Side-chain changes in a minibinder for an HxlR family regulator

The starting design is an 89-residue minibinder with three helices. It lays its first and third helices against a largely helical stretch near the N-terminus of its target, an HxlR family transcriptional regulator from Bacteroidota.

Target sequence: MLNGYRLIQNKFMEEIKENQTDNKAFTEECHKVLMAVSDALYAIGGKWKLMIIIAMARGNKRFTEIQRQVTGISARVLSSELKELEMNGFIIKKVENGYPVTIEYELLPYSHTLEEVVGAMTKWGMQHREKIKSEQSSGKLKNDKKPNN

Starting design: SPLKRSMLRMLRKVIRYARAIREETSNPEHIYTLDRIYRKAQSLYNEVKARKAAEDGDDEPSEEDKIATAITAAFIMFLSAQILTILSQ

Computed backbone of the complex, before any changes:
Amino acid sequence: MLNGYRLIQNKFMEEIKENQTDNKAFTEECHKVLMAVSDALYAIGGKWKLMIIIAMARGNKRFTEIQRQVTGISARVLSSELKELEMNGFIIKKVENGYPVTIEYELLPYSHTLEEVVGAMTKWGMQHREKIKSEQSSGKLKNDKKPNN
Amino acid sequence: SPLKRSMLRMLRKVIRYARAIREETSNPEHIYTLDRIYRKAQSLYNEVKARKAAEDGDDEPSEEDKIATAITAAFIMFLSAQILTILSQ
């Protein structure tokens, strides 16, 4: 059994290596993947940005409404996150003339490009949570060596 | 395109090795992972084959094709790494 794995491993490694050394275009494509993921994380990464977008998509437009929906975010962090989302073209800050003057945040059309990203993260997050719950309930996961958090 | 042809060759190898390892293991975690690798690699193979067949000679790829190609490259990297991880155990 283990010897069969070693023979398969050696042959697989050699065949992958041959393809990669013969195709520099594939290597460049892999670098494009890293750059694209980096750009995505720069624009929408971190703990809060996508949760703020989701809260706004649910109709929350005022700072205090958004803060209430995004559990645990401080006002200082929310203000900073909203500025970054505006800089990247996902939202706009609007000042309404009135008594008193009110400030509302609105989603811009570019924010619709995030729908598939949120969907994929939701699917993965739900499946991951179910995996963890199933392993804890069944006792299949030995928790003695797994750190909590 | 030479890139799509190379990706088809890489995916065929992932498919072949996932099947070969699957036939030699009785480890349930390996069986589950190899079945997922096989299905994903087959799906990607069919997608690349279809996109290659739809190419019009010398025309530049569409933006949609460029994105799909980059995503496929990412999956080839991950699926190959998963096979190597199983083999190292």

Binder helix 1 runs along the target from E29 back to Y5. Helix 3 covers a hydrophobic strip that includes target F12, M13, F26 and V33, while helix 2 reaches target Y5 through binder H30. All complexes here are computed models, and all binding outcomes are predictions from them, not measurements.

Each variant is made from and compared with the working design, the best so far, initially the starting design. Changes are always in the binder, and target residues are marked as such.

1. A70 hydrogen-bonds through its backbone to target E29, and M77 rests on target C30. What is the binding outcome of A70Y with M77R? Predicted binding is severely impaired, and the binder cannot be placed reliably. A bulky ring may not fit where the backbone comes so close, and arginine may bring charge into a nonpolar contact. Either could be responsible.

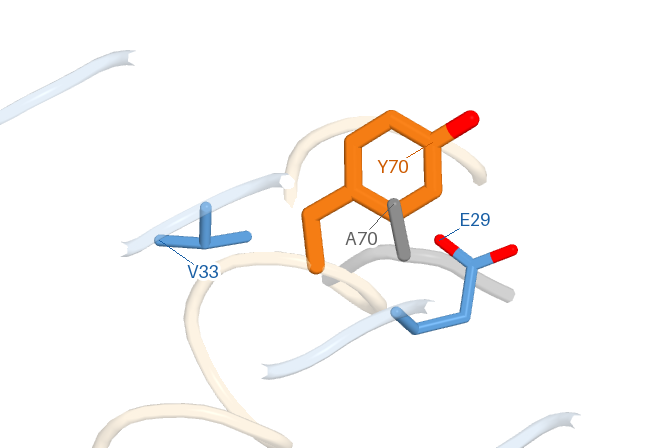
A70Y beside target E29 and V33, with the old side chain gray, the new one orange and target residues blue, as in all close-ups. In every panel, a dashed line is a polar contact in that particular model; the text goes by what most predictions agree on, which may be fewer bonds.

2. Y17 lies against target I8, K11, F12 and E15, hydrogen-bonding to the last, while E24 grazes target M1, G4, Y5 and I8. Would you regret ordering Y17E with E24A? Probably, as predicted binding gets worse. No dependable pose emerges, but trading a well-packed ring for a negative charge beside target E15 is a plausible cause.

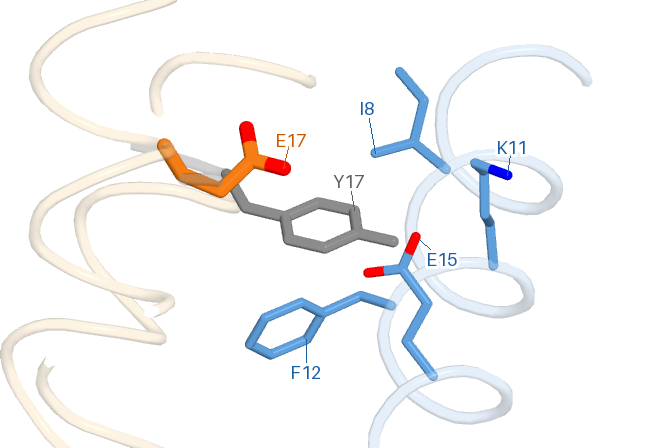
Y17E with target I8, K11, F12 and E15.

3. L3 sits against target A25, F26 and E29, and loop residue T25 both touches and hydrogen-bonds to target Y5. Would swapping in L3K and T25I be an upgrade? No, it is a large predicted downgrade, with no trustworthy pose. Both ends of the interface may suffer, since lysine puts charge on a partly hydrophobic patch and isoleucine lacks threonine's hydroxyl.

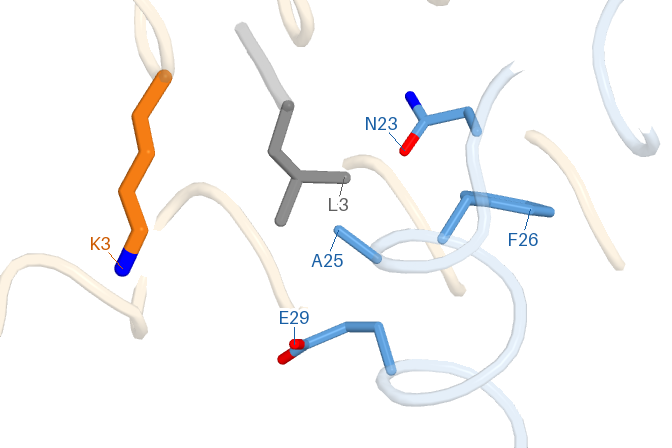
L3K, with the variant laid onto the earlier design's pose, beside target N23, A25, F26 and E29.

4. On helix 1, R9 only brushes target N19, and R16 forms a salt bridge with target E15. How do R9K and R16K affect binding strength? It is predicted to be essentially unaffected. The lysines reproduce both contacts, probably because they keep the positive charge and most of the reach. The starting design stays.

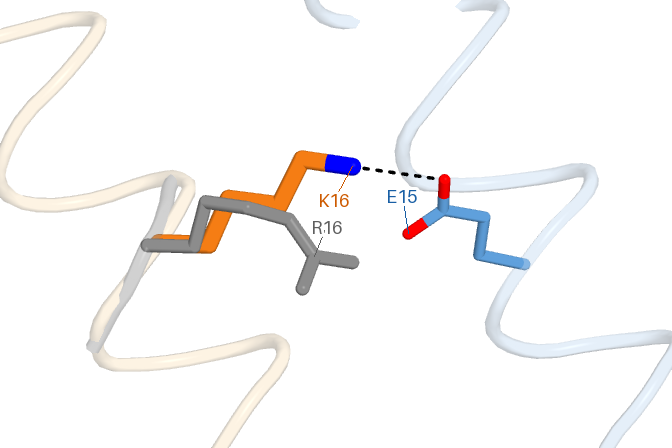
R16K beside target E15.

5. On helix 3, T69 leans on target E29, while F75 has no lasting contact with the target. Is the T69N and F75S variant a poorer binder? No, it is predicted to be a better one, and it becomes the working design. N69 hardly reaches target E29 and S75 makes no regular contact, so the contacts do not explain the gain.

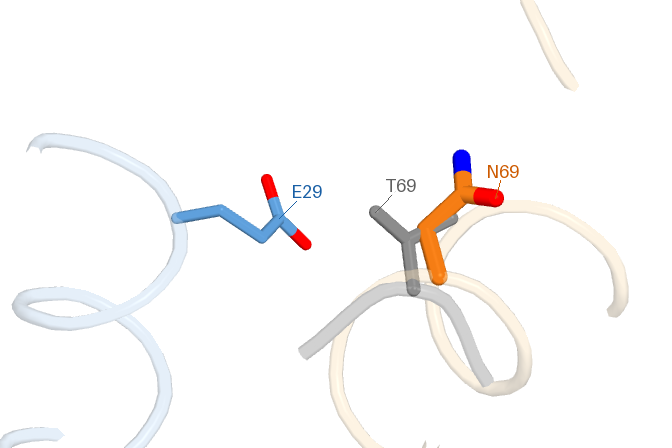
T69N beside target E29.

6. Y17 still spans target I8, K11, F12 and E15, and A74 touches target V33. Does binding survive Y17E with A74L intact? No, it weakens in the prediction. L74 keeps its partner, but E17 packs only against target F12 and lies near the like-charged target E15, while binder I21 loses target Y5. Two setbacks sharing Y17E point to lost packing and charge repulsion.

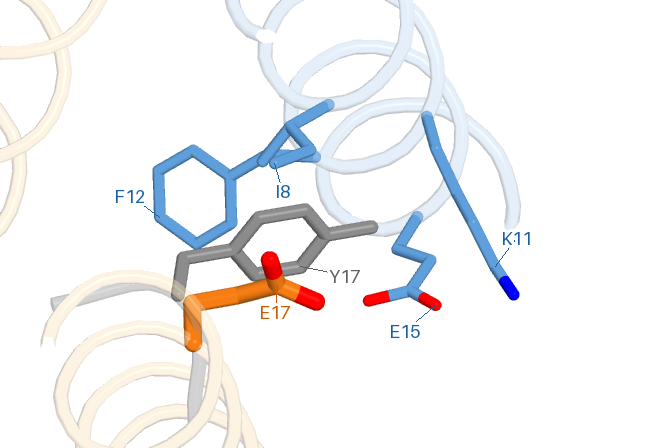
Y17E among target I8, K11, F12 and E15.

7. K52 on helix 2 makes no persistent target contact, and S80 on helix 3 skims target F12 and I16. How would you characterise the outcome of K52L with S80I? Predicted binding improves, and both are carried forward. L52 remains uninvolved, while I80 nestles against target F12, I16 and F26, probably filling a hydrophobic space too large for serine. Helix 1 also adjusts, losing some contacts as S6 and R9 gain hydrogen bonds to the backbone of target D22.

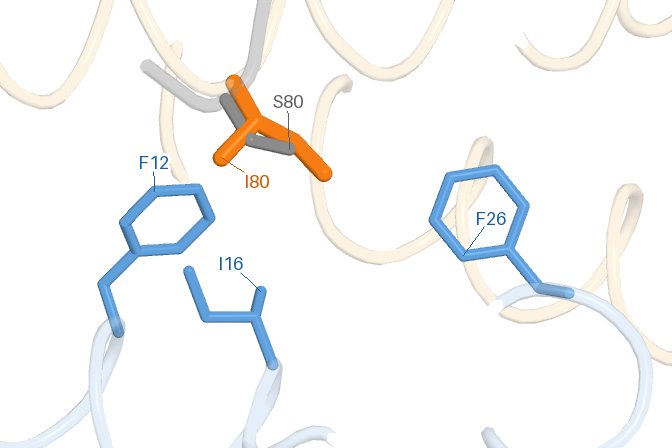
S80I with target F12, I16 and F26.

8. K13 lies along target E15, hydrogen-bonding to its backbone and to target N23, and L84 meets target F12, M13 and I16. Is K13R with L84M an order you would regret? Not really, as predicted binding is about unchanged. R13 adds salt bridges to target E15 and D22, and R9 also pairs with the latter, but M84 loses target I16. The effects may cancel, or exposed salt bridges may be worth little. Neither change is kept.

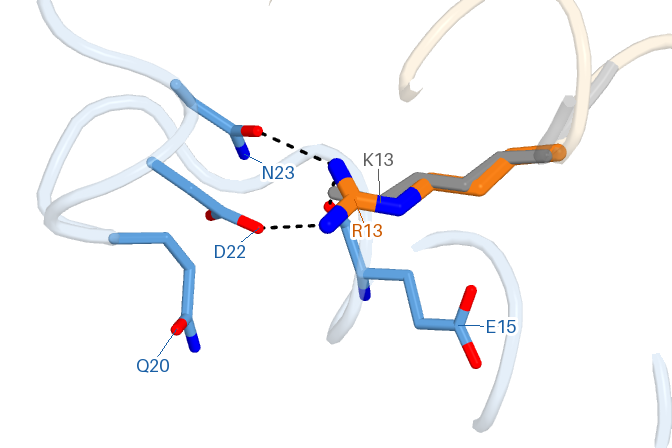
K13R with target E15, Q20, D22 and N23.

9. On helix 1, M7 now scarcely reaches target F26, and A20 only brushes target I8. Suppose someone swaps in M7L and A20L: is that an upgrade? Yes, a predicted upgrade, and both join the working design. L7 remains marginal against target F26, whereas L20 packs against target I8. Closing that hydrophobic gap is the likelier reason, though L7 may contribute.

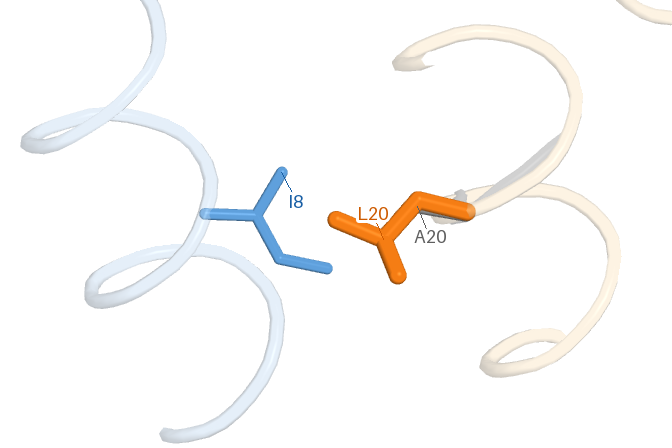
A20L beside target I8.

10. K13 hydrogen-bonds to target N23 and the target E15 backbone, and L87, near the end of helix 3, contacts target Y5, I8 and Q9. What do K13G and L87M do to binding strength? It is predicted to decrease. G13 loses those hydrogen bonds, M87 trades target Y5 for F12, and binder I86 also leaves target Y5. These losses may all matter, and glycine may loosen helix 1.

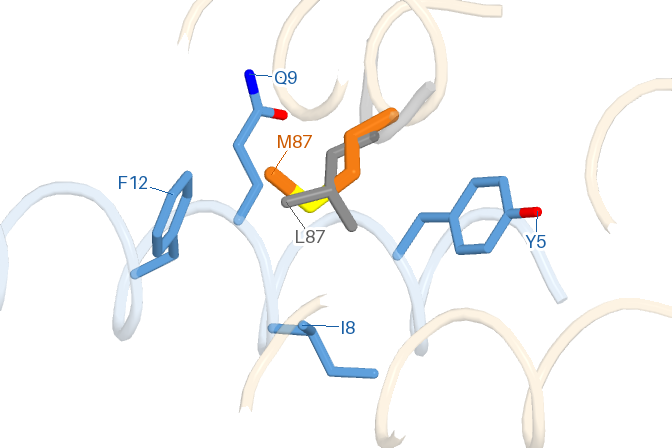
L87M with target Y5, I8, Q9 and F12.

11. R16 pairs with target E15, and A74 sits on target V33. Does R16Y with A74L make a poorer binder? No, it is predicted to be about equivalent, and the working design stands. L74 still meets target V33, but the salt bridge disappears, as does Y17's hydrogen bond to target E15. Those polar links appear dispensable, unless the larger leucine compensates.

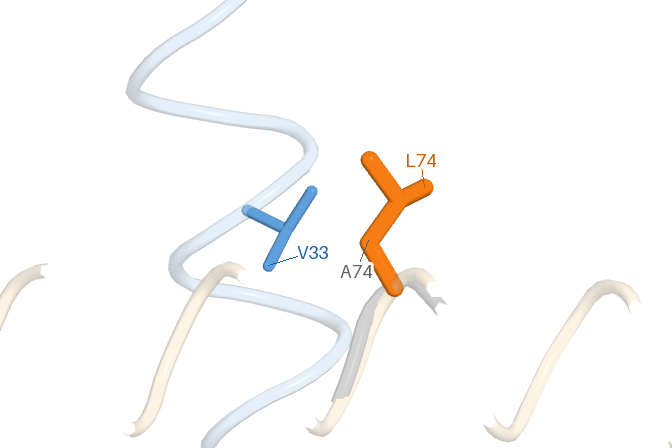
A74L beside target V33.

12. Y17 offers its ring to target I8, K11, F12 and E15 and its hydroxyl to the last, while loop residue G57 has no regular target partner. Does binding survive Y17F with G57D? Yes, it is predicted to stay intact, though neither change is adopted. F17 retains the packing without the hydrogen bond, D57 stays uninvolved, and K13 gains a salt bridge to target E15. The ring seems to matter more than its hydroxyl.

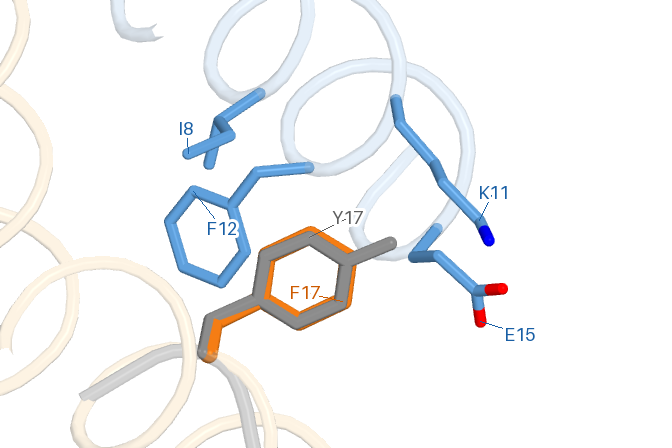
Y17F with target I8, K11, F12 and E15.

13. K13 and Y17, a helical turn apart, both touch and hydrogen-bond to target E15. What is the outcome of combining K13R and Y17F? Predicted binding is about unchanged, so the working design stays. R13 keeps lysine's contacts and adds a salt bridge to target E15, while F17 loses only the hydrogen bond. Preserving the ring and a long positive side chain is apparently enough.

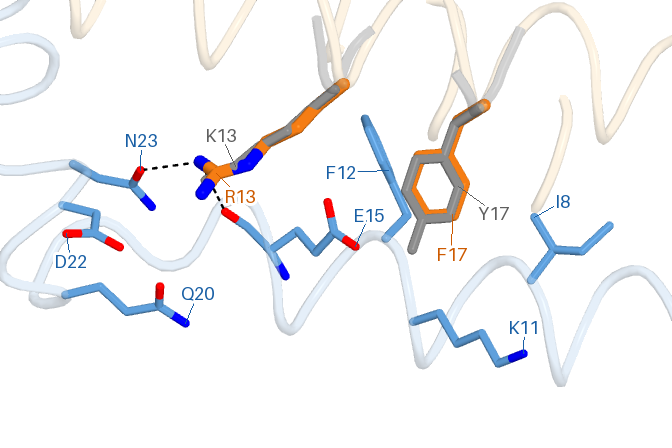
Y17F and K13R with target I8, K11, F12, E15, Q20, D22 and N23.

14. On helix 3, I83 contacts target F12, and L84 contacts target F12 and M13. Would ordering I83M with L84F bring regret? Not really, since computed binding stays about level. M83 keeps its partner, F84 additionally reaches target Q9 and I16, and E24 meets target Y5, while Y17 loses its hydrogen bond. This patch seems to accept larger hydrophobic residues without rewarding them, and neither is retained.

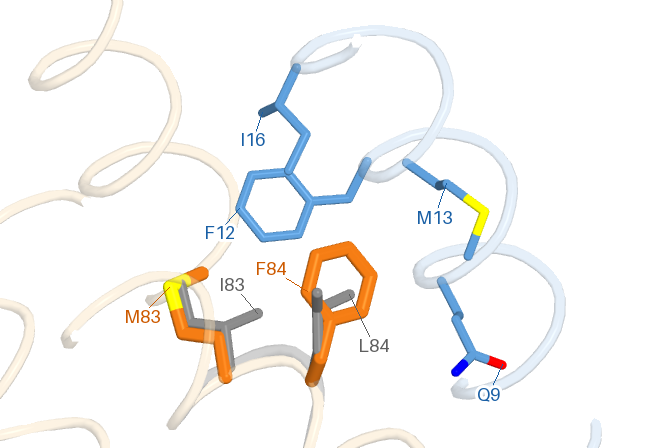
L84F and I83M with target Q9, F12, M13 and I16.

15. S6 hydrogen-bonds to the backbone of target D22 and F26, and R9 lies against target D22 and bonds to its backbone. Would S6K with R9A be an upgrade? No, it is a predicted downgrade. K6 instead bonds to target N19 and touches target N23, while A9 falls out of contact. The new interactions probably cannot replace the backbone hydrogen bonds.

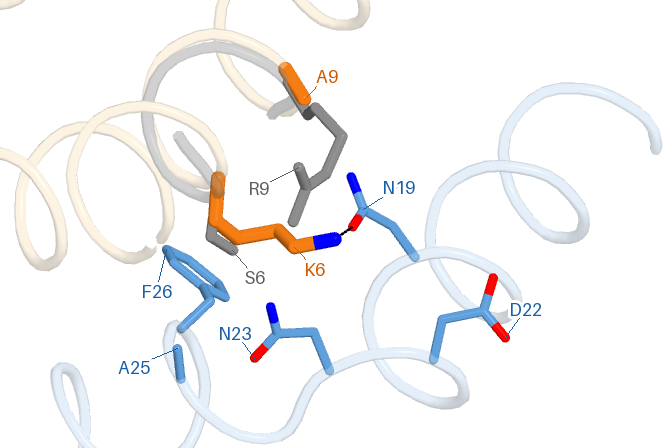
S6K and R9A with target N19, D22, N23, A25 and F26.

16. L7 grazes target F26, and L84 rests on target F12 and M13. What is the impact of L7K with L84F? Predicted binding strength falls sharply. F84 adds target Q9, and K7 and R9 form salt bridges with target E29 and D22 respectively, but L3 loses target A25 and S6 loses both bonds to the target backbone. Since L84F is tolerated in variant 14, K7 is the likelier cause, perhaps by pulling helix 1 out of position.

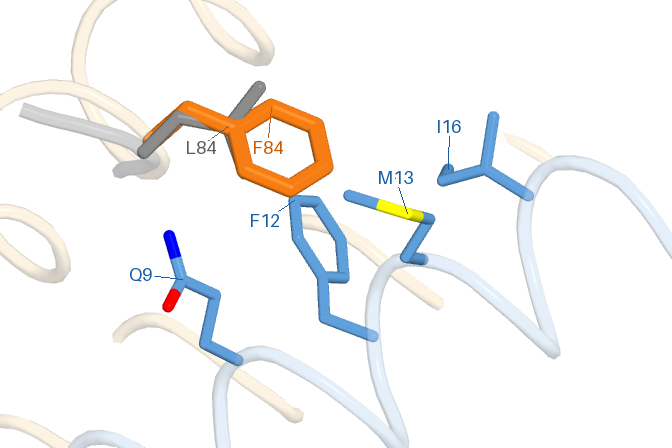
L84F with target Q9, F12, M13 and I16.

17. H30 touches and hydrogen-bonds to target Y5, and I83 lies against target F12. Is the H30Q and I83L variant a poorer binder? No, it is roughly equivalent in the prediction, and is not carried forward. Both replacements preserve those contacts, and E24 gains packing against target Y5 as T25 loses it. Similar chemistry probably does the same job.

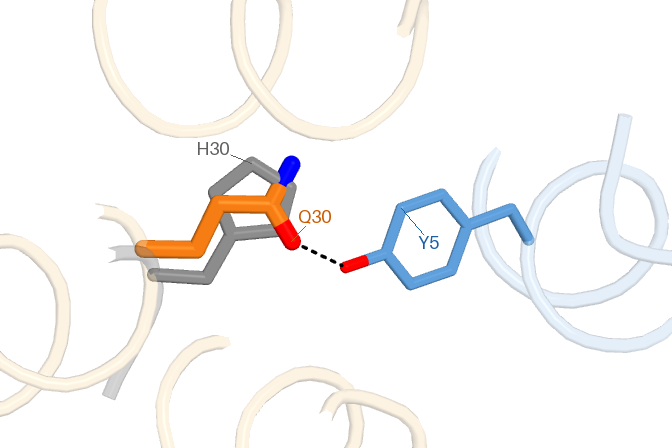
H30Q beside target Y5.

18. Late in helix 1, L20 meets target I8, and I21 meets target Y5 and I8. Does binding come through L20V with I21W intact? No, it is predicted to weaken. Both positions keep their partners, but T25 loses its packing and hydrogen bond with target Y5, and Y17 its bond to target E15. Tryptophan may crowd this corner, and valine may fill its space less well.

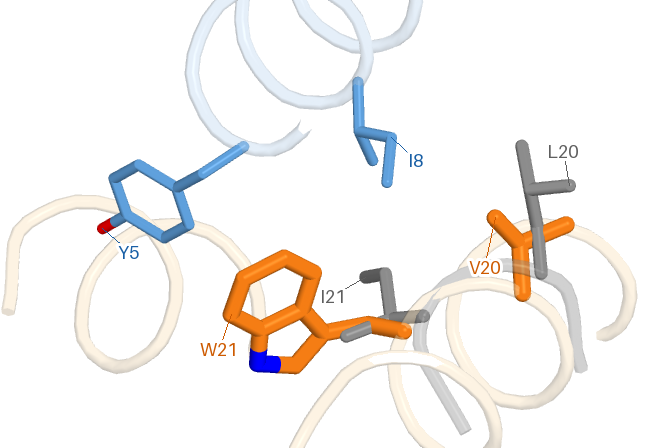
I21W and L20V with target Y5 and I8.

The best design overall is variant 9, which carries M7L, A20L, K52L, T69N, F75S and S80I. It is predicted to bind far better than the starting design, with a confidently modelled interface.

Final design: SPLKRSLLRMLRKVIRYARLIREETSNPEHIYTLDRIYRKAQSLYNEVKARLAAEDGDDEPSEEDKIANAITAASIMFLIAQILTILSQ

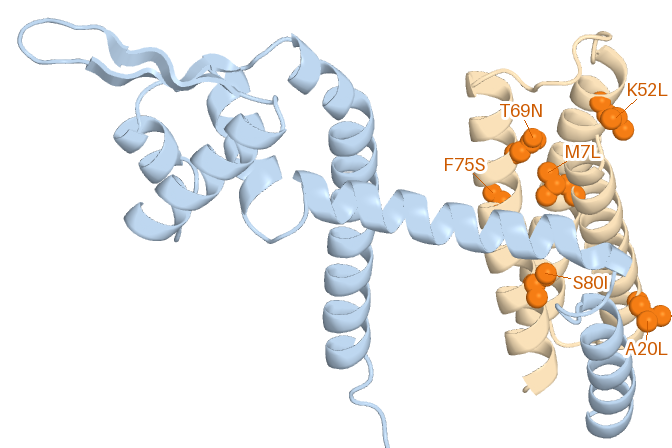
The whole final complex, with the target pale blue, the binder pale orange and side chains that differ from the start as orange spheres.

Against this target, the predictions favor hydrophobic coverage with well-fitted side chains: isoleucine at binder position 80 against target F12, I16 and F26, leucine at 20 against target I8, and an aromatic ring at 17. Binder L3, M10, I21, M77 and L87 extend that surface, and positions 83 and 84 accept other hydrophobic residues. Because the changes come in pairs, individual credit remains an inference, and the benefit of binder N69 with S75 is unexplained.

Among polar contacts, the predictions favor hydrogen bonds to the target backbone from binder S6, R9 and a lysine or arginine at 13, along with partners for target Y5 at binder positions 25 and 30. Extra salt bridges bring no clear predicted gain. The choices to avoid are those seen in the weaker variants: a negative charge at binder position 17, positive charges at 3, 7 or 77, glycine at 13, loss of the S6 and R9 pair, and bulky rings at 21 or 70.